# Designing a nanobody against a Kribbella DUF2188 protein

The target is a DUF2188 domain-containing protein from Kribbella: MDDVETYYDDGEWKCRWVNGREPFASGTDMSRLIAQGATVAHWYAVDHIIRDADGAIIERNSYRNAGDCSEPLLDSHRKSATPRRASA

The starting binder is a 125-residue nanobody: QVQLVESGGGSVQAGGSLRLSCAASGNIDSIDMMGWFRQGPGKEREGVASILRENGNTYYTDSVKGRFTISQDNAKNTIYLQMNSLKPEDTAMYFCAGLRVYTDSSGRPSSYFYWGRGTQVTVSS

A model of the two together, with the target as the first chain:
């Protein structure tokens, strides 16, 4: 699964999969598109790359370890706020 | 707290269709994204389909694109997974999930998953 980026293009803020061709979200409010990108990145446990209007990366948040557990569905009490990797 | 209740699982022959439902109750306004995960025999849990509640945008794993459709009914606080052209490899326990994203006390984005108990889907060849 690719990482997610929030970026500026063609007068709008957008979110896409890093290797995707088309954005999956767009809008005029940067903070809102950052929140949407973060939400999708949390769901898929990937990095969220945030670019400024010039295309430079200004932030990269990793959620790759948020649900990193070999059997997370068996742990229905799992809290994602500060997830721990399940020990072997 | 949020409660998620799945229904609609069952057995079907390959090529058939099933529709899963997941009804959400409780503090549902805090849920940013809902969707489906599945875990097949001897496999790791994988995301199947999800929907961002703010704008209705949908996301699918490659193996189900074109066959499965996620949708939502906000009036009933329910999401659906329409599963068409089912294959034996779709056999799995299907779990509804809800994700809350928030800013923690340190100012960082954080998240919390709610899980349903799951509904079994079995596709025979």
């Amino acid at each position: 699964m690719d990482d997610v980026e929030t970026y500026y293009d063609d007068g709008e803020w957008k979110c896409r999969w890093v290797n995707g061709r088309e954005p999956f979200a767009s809008g005029t409010d940067m903070s809102r598109l950052i929140a949407q990108g973060a939400t999708v990145a949390h769901w898929y446990a990937v990095d969220h790359i945030i670019r400024d209007a010039d295309g430079a990366i200004i932030e990269r948040n990793s959620y790759r370890n948020a649900g990193d557990c070999s059997e997370p569905l068996l742990d229905s009490h799992r809290k994602s706020a500060t997830p721990r990797r399940a020990s072997a | 707290q949020v409660q998620l209740v799945e229904s609609g699982g069952g057995s079907v022959q390959a090529g058939g269709s099933l529709r899963l439902s997941c009804a959400a109750s409780g503090n549902i306004d805090s849920i940013d994204m809902m969707g489906w995960f599945r875990q097949g025999p001897g496999k790791e849990r994988e995301g199947v389909a999800s929907i961002l509640r703010e704008n209705g945008n949908t996301y699918y794993t490659d193996s189900v694109k074109g066959r499965f459709t996620i949708s939502q009914d906000n009036a009933k606080n329910t999401i659906y997974l329409q599963m068409n052209s089912l294959k034996p490899e779709d056999t799995a326990m299907y779990f509804c999930a809800g994700l809350r994203v928030y800013t923690d006390s340190s100012g960082r984005p954080s998240s919390y998953f709610y899980w349903g108990r799951g509904t079994q889907v079995t596709v025979s060849s």

The site is mainly a helical face of the target, running from R32 through Q36, T39, V40, H42 and W43 to Y44, with F24 on a nearby strand. Binder residues M33, F37, S50, A97, L99 and F113 surround target W43, while binder E54 forms a salt bridge with target R32. Numbering is sequential along each chain, not an antibody scheme.

All structures and outcomes here are computed predictions, untested by experiment. Each design changes the best design so far and is compared with it.

## P109Y

P109Y is predicted to improve binding. In CDR3, the proline only grazes target H42 and Y63, whereas the tyrosine rests against target A35 and R85 as the binder adjusts its position. The larger ring probably covers surface that proline cannot reach. The mutation is kept.

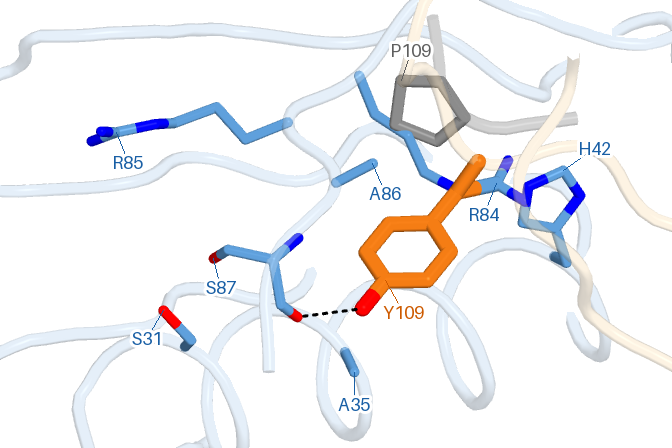
P109Y with target A35, H42 and R85, showing the old side chain in gray, the new one in orange and target residues in blue. Throughout, dashed lines are the polar contacts of just the one model drawn; the text counts only contacts that most of the models share.

## Y102W

The binder is altered by Y102W, and its predicted grip tightens. Neither ring holds a steady contact with the target in this comparison. The binder moves somewhat, but the contacts do not explain the gain. This CDR3 mutation is carried forward.

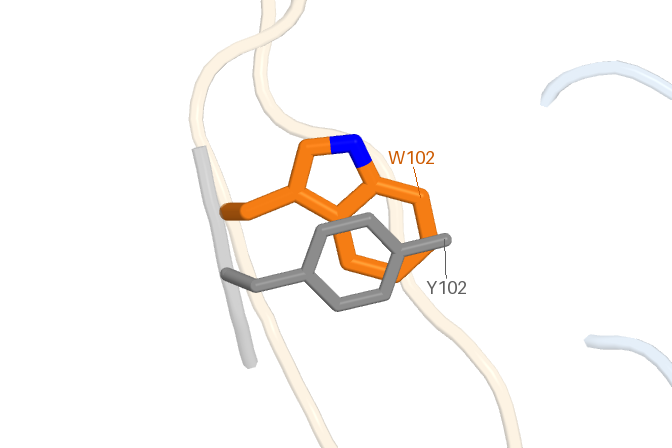
Y102W, with no target residue close enough to draw.

## Y109K

Calculations indicate that Y109K disfavors complex formation. In the best design so far, the tyrosine lies across target I34, A35 and A38. Lysine keeps A38 and reaches target Y63 but loses I34 and A35. A flexible, charged chain seems a poorer cover for this nonpolar patch, and tyrosine stays.

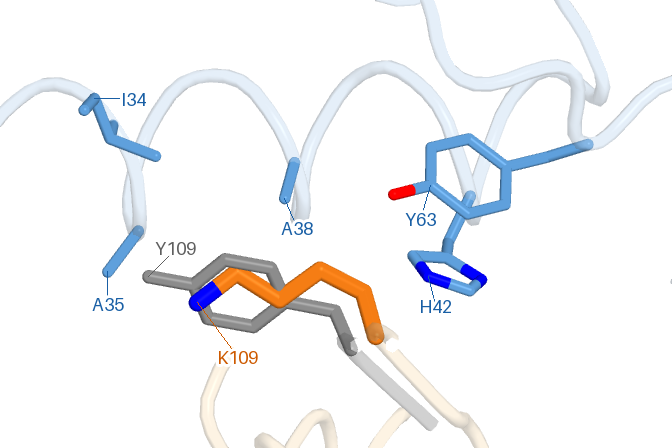
Y109K with target I34, A35, A38 and Y63.

## S110D

S110D has essentially no effect on predicted binding. The CDR3 serine brushes target H42, and aspartate brushes H42 and R78 without forming a salt bridge. An opposite charge nearby probably offers little unless the two actually pair. Serine is retained.

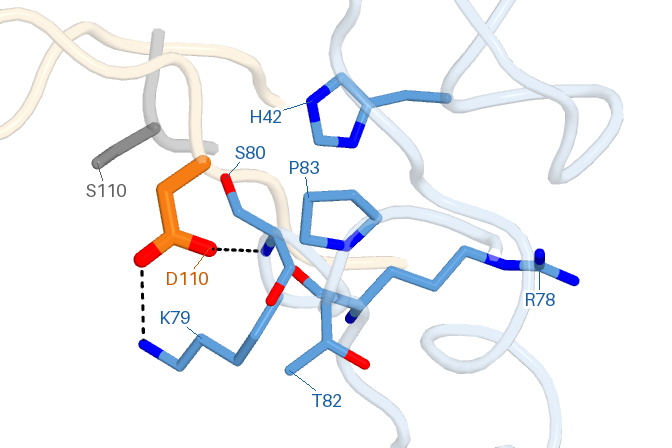
S110D with target H42, R78 and K79.

## Y59P

With Y59P, the modelled grip stays about as it was. The CDR2 tyrosine leans on target W17 and Y44. Proline meets target W17, F24 and V40, and its backbone hydrogen-bonds to Y44. Nearby, binder N55 gains a hydrogen bond to target Q36 while binder E54 loses its packing there. These exchanges appear to balance, and the mutation is set aside.

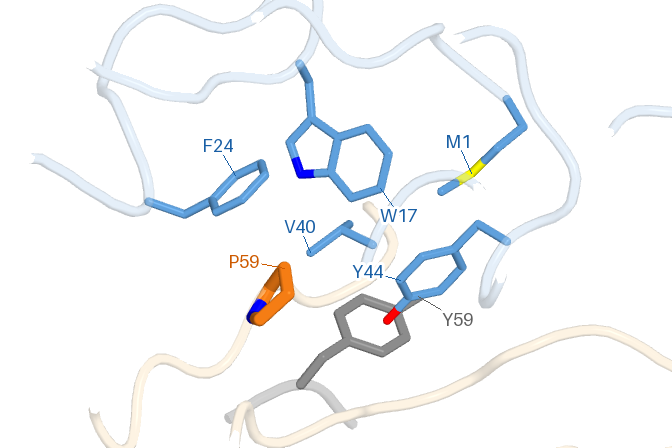
Y59P with target W17, F24, V40 and Y44.

## Y109R

The calculations indicate that Y109R works against complex formation. Arginine preserves the tyrosine's contacts with target A35 and A38 but loses I34. As with lysine, a long charged chain seems not to replace an aromatic ring here, so tyrosine remains.

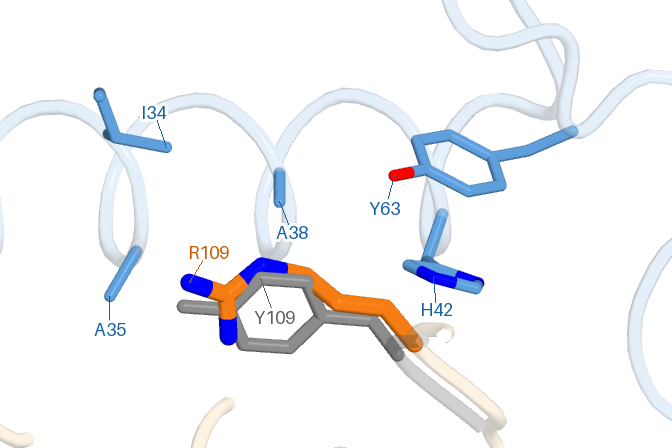
Y109R with target I34, A35 and A38.

## G98P

G98P is predicted to weaken binding sharply. The CDR3 glycine lightly touches target W43, while proline has no steady contact. As the binder resettles, its L52 leaves target T39 and its E54 stops packing against target Q36. Proline may force a backbone shape that suits this loop poorly. Glycine stays.

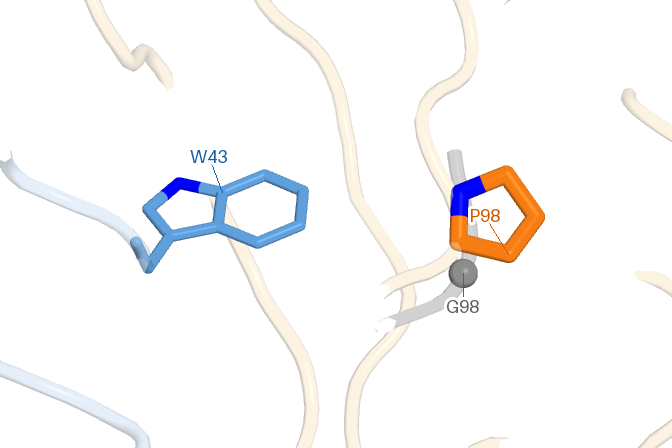
G98P with target W43.

## T103L

Changing the binder by T103L tightens its computed grip. Neither residue at this CDR3 position makes steady contact with the target, so the interface offers no direct explanation, although the binder does shift. The mutation joins P109Y+Y102W in the best design so far.

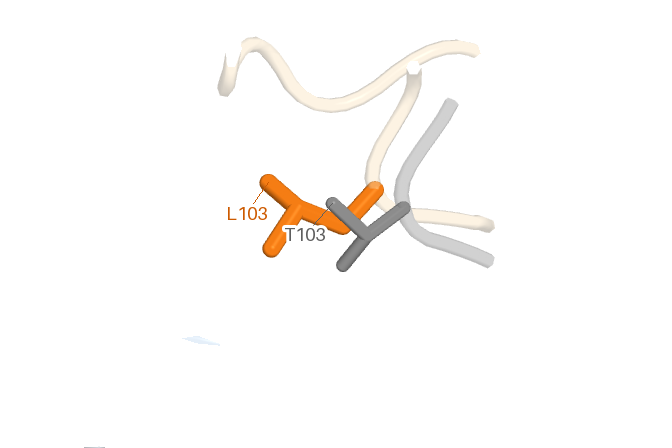
T103L, with no target residue near enough to show.

## L99T

In the calculations, L99T strongly disfavors the complex. This CDR3 leucine spans target T39, H42 and W43, but threonine reaches only W43. Binder Y109 also loses a backbone hydrogen bond to target H42. The shorter, more polar side chain probably underfills the center of the interface, and new backbone hydrogen bonds to target Y44 do not compensate. Leucine is retained.

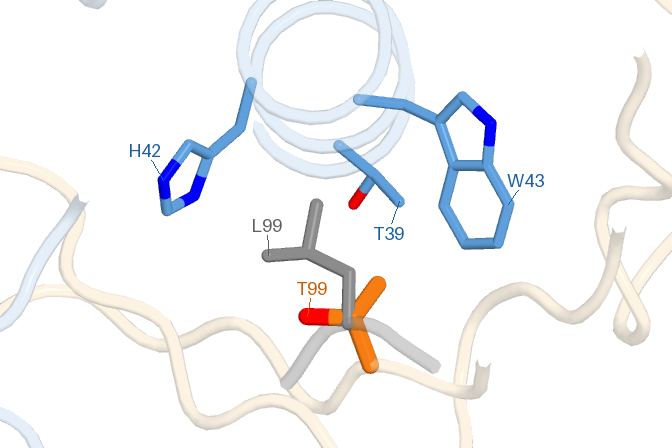
L99T with target T39, H42 and W43.

## G35I

G35I greatly weakens predicted binding. The CDR1 glycine just touches target W43. Isoleucine instead contacts target T39, with the binder docked in a different arrangement. The missing side chain of glycine probably leaves room that the target's tryptophan needs. The mutation is dropped.

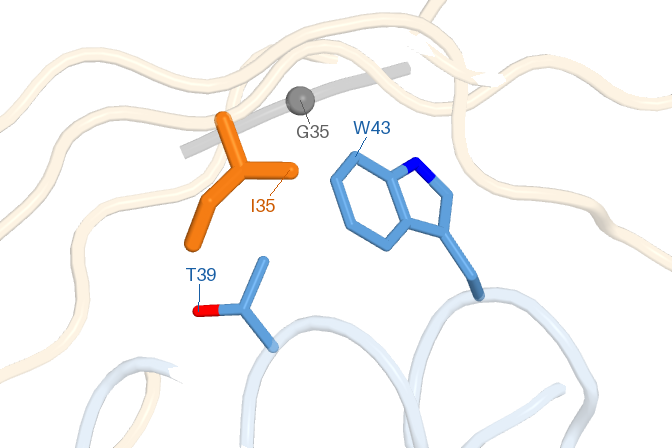
G35I with target T39 and W43.

## L99W

The binder receives L99W, and its expected grip loosens greatly. Leucine fits against target T39, H42 and W43, but the tryptophan variant cannot be placed reliably on the target, so its contacts are unknown. Together with threonine, this suggests a space suited to a medium-sized nonpolar residue. Leucine stays.

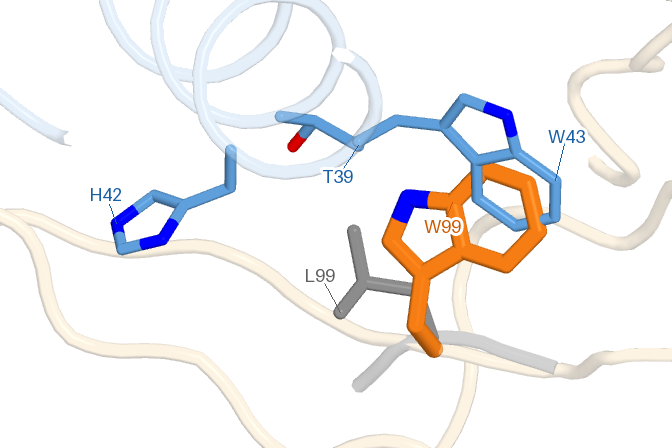
L99W laid onto the earlier design's pose, with target T39, H42 and W43.

## Y109D

Calculations indicate that Y109D makes the complex less favorable. Aspartate gains a hydrogen bond to target Y63 and a salt bridge with target R85. It gives up the tyrosine's packing against target A35 and A38 and its backbone hydrogen bond to H42. Charges of both signs now fall short here, suggesting that covering the helix matters more. Tyrosine is kept.

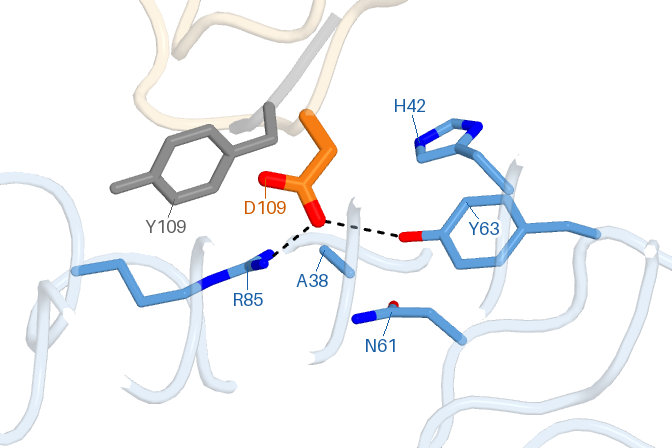
Y109D with target A38, H42, Y63 and R85, the old binder laid onto the new pose.

## G35Y

G35Y is predicted to weaken binding severely. Glycine sits at the edge of target W43, whereas tyrosine yields no dependable model of the complex. As with isoleucine, the likely problem is too much bulk in a tight space. Glycine remains.

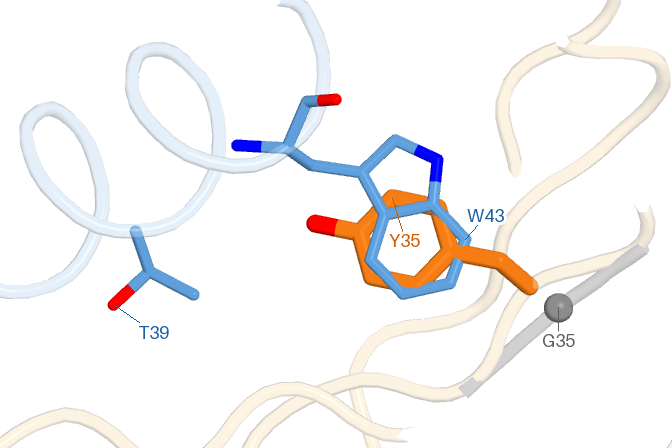
G35Y laid onto the earlier design's pose, with target T39 and W43.

## G98D

After G98D, the binder's modelled grip loosens. Aspartate loses glycine's light touch on target W43 and finds no steady partner. Since proline also fares poorly, the position may need glycine's small size or backbone freedom. The mutation is not kept.

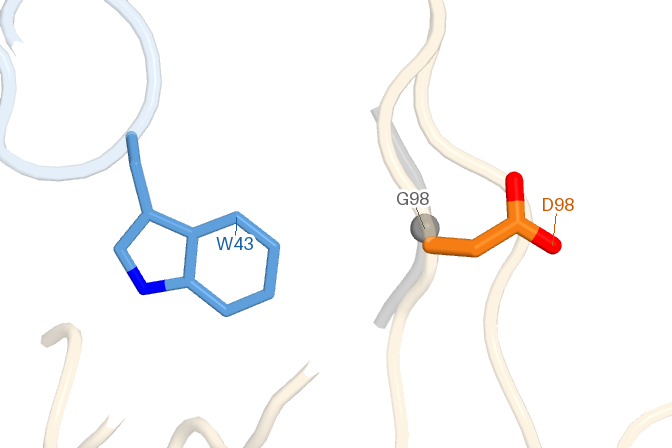
G98D with target W43.

## F113W

The calculations indicate that F113W favors complex formation. The CDR3 phenylalanine contacts target W43, and tryptophan keeps that contact while extending to target C69. Binder N57 also settles against target F24, although binder L52 and A97 lose contact with target Q36 and W43, respectively. The broader ring plausibly helps by bridging the helix and a target loop. The mutation is carried forward.

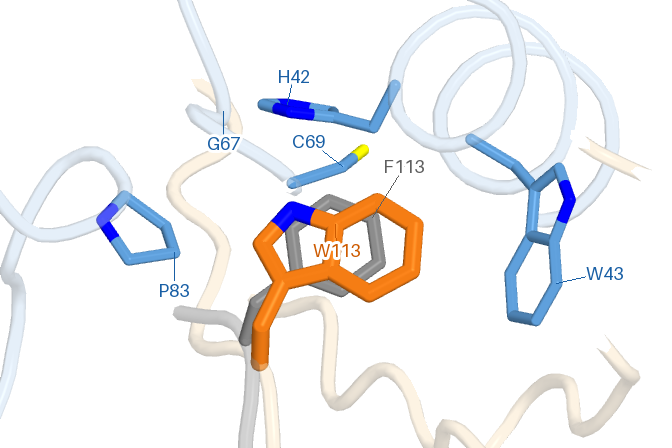
F113W with target H42, W43 and C69.

## S110D

S110D, now alongside F113W, again leaves predicted binding about the same. Serine skims target H42, and aspartate adds only glancing contact with target R78 and K79. No salt bridge forms, which may explain the indifference. Serine stays.

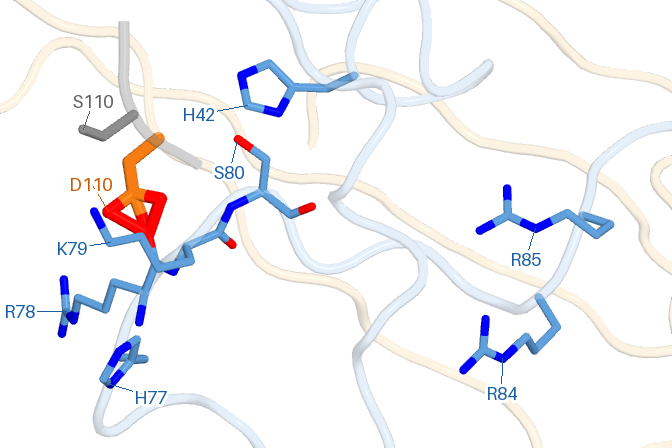
S110D with target H42, R78 and K79.

## Y59P

Adding Y59P to the best design so far leaves its computed grip much as it was. Tyrosine's contact with target Y44 is exchanged for proline's packing against target F24 and V40 and a backbone hydrogen bond to target W17. Binder L52 also meets F24 and V40. This edge seems to accept either arrangement, and tyrosine is retained.

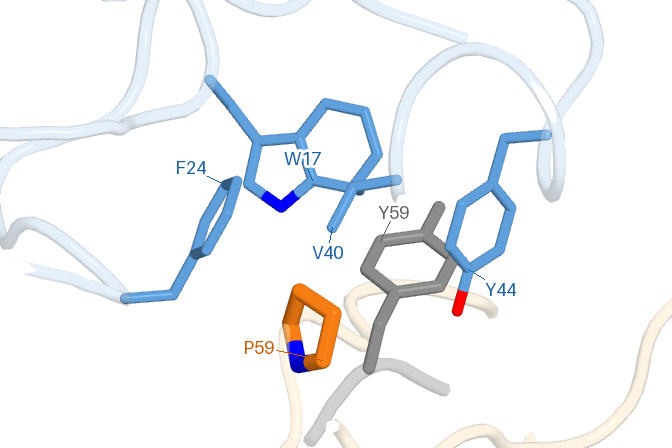
Y59P with target W17, F24, V40 and Y44, the old binder laid onto the new pose.

## N55D

By calculation, N55D strongly disfavors the complex. The CDR2 asparagine hydrogen-bonds to the backbone of target F24. Aspartate instead forms a salt bridge with target R32 and a hydrogen bond to target Q36, while binder N57 loses contact with F24. Asparagine's amide can donate a hydrogen bond, which aspartate normally cannot, so the loop may lose an anchor. The new charge may also compete with binder E54 for R32. Asparagine stays.

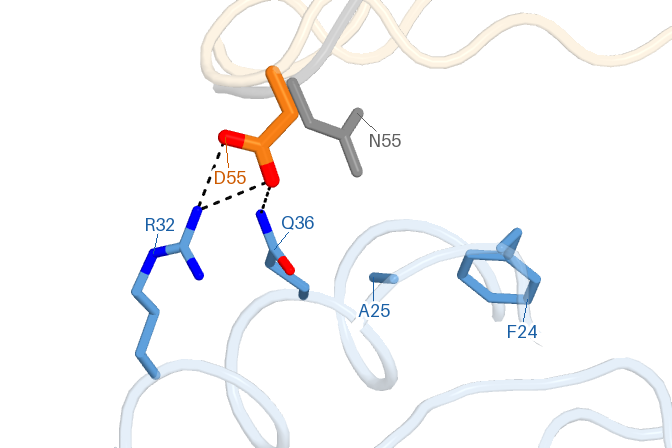
N55D with target F24, R32 and Q36.

## The final design

The best design overall carries Y102W+T103L+P109Y+F113W: QVQLVESGGGSVQAGGSLRLSCAASGNIDSIDMMGWFRQGPGKEREGVASILRENGNTYYTDSVKGRFTISQDNAKNTIYLQMNSLKPEDTAMYFCAGLRVWLDSSGRYSSYWYWGRGTQVTVSS

It is predicted to bind far better than the starting nanobody, and its interface is modelled with confidence. In this complex, binder W102 lies against target R85 and A86, a contact not steadily present when the mutation first appears.

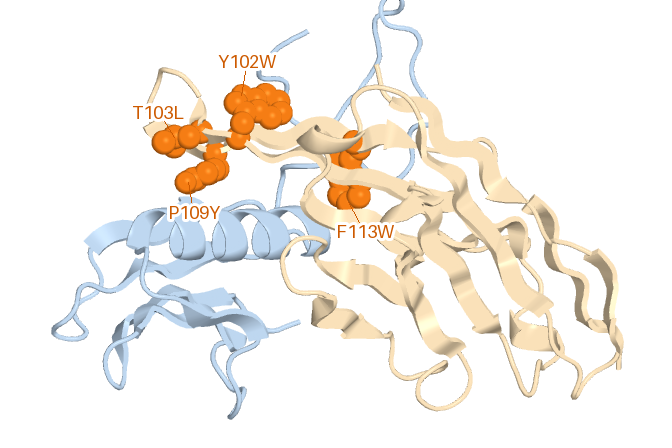
The final complex, with the target in pale blue, the binder in pale orange and the mutated side chains as orange spheres.

## What this target wants from a binder

The predictions favor a close, largely nonpolar fit around target T39, H42 and W43. Binder M33, F37, L99, V101 and W113 supply it, with hydrogen bonds from binder S50 to target Y44 and from binder S111 to target H42. Leucine at binder position 99 outperforms both threonine and tryptophan, and glycine is preferred at 35 and 98.

Around this core, the predictions favor large aromatic side chains: binder Y109 over target I34, A35 and A38, and binder W113 reaching target C69. Binder W102 and L103 are also favored, for less clear reasons. In CDR2, the preferred arrangement pairs binder E54 with target R32 and a neutral N55 with the backbone of target F24. Binder positions 59 and 110 tolerate the substitutions tried, without gain.

The predictions argue against bulk at binder position 35, proline or aspartate at 98, charge at 109 and aspartate at 55. At both 55 and 109, a new salt bridge fails to make up for the contacts it replaces.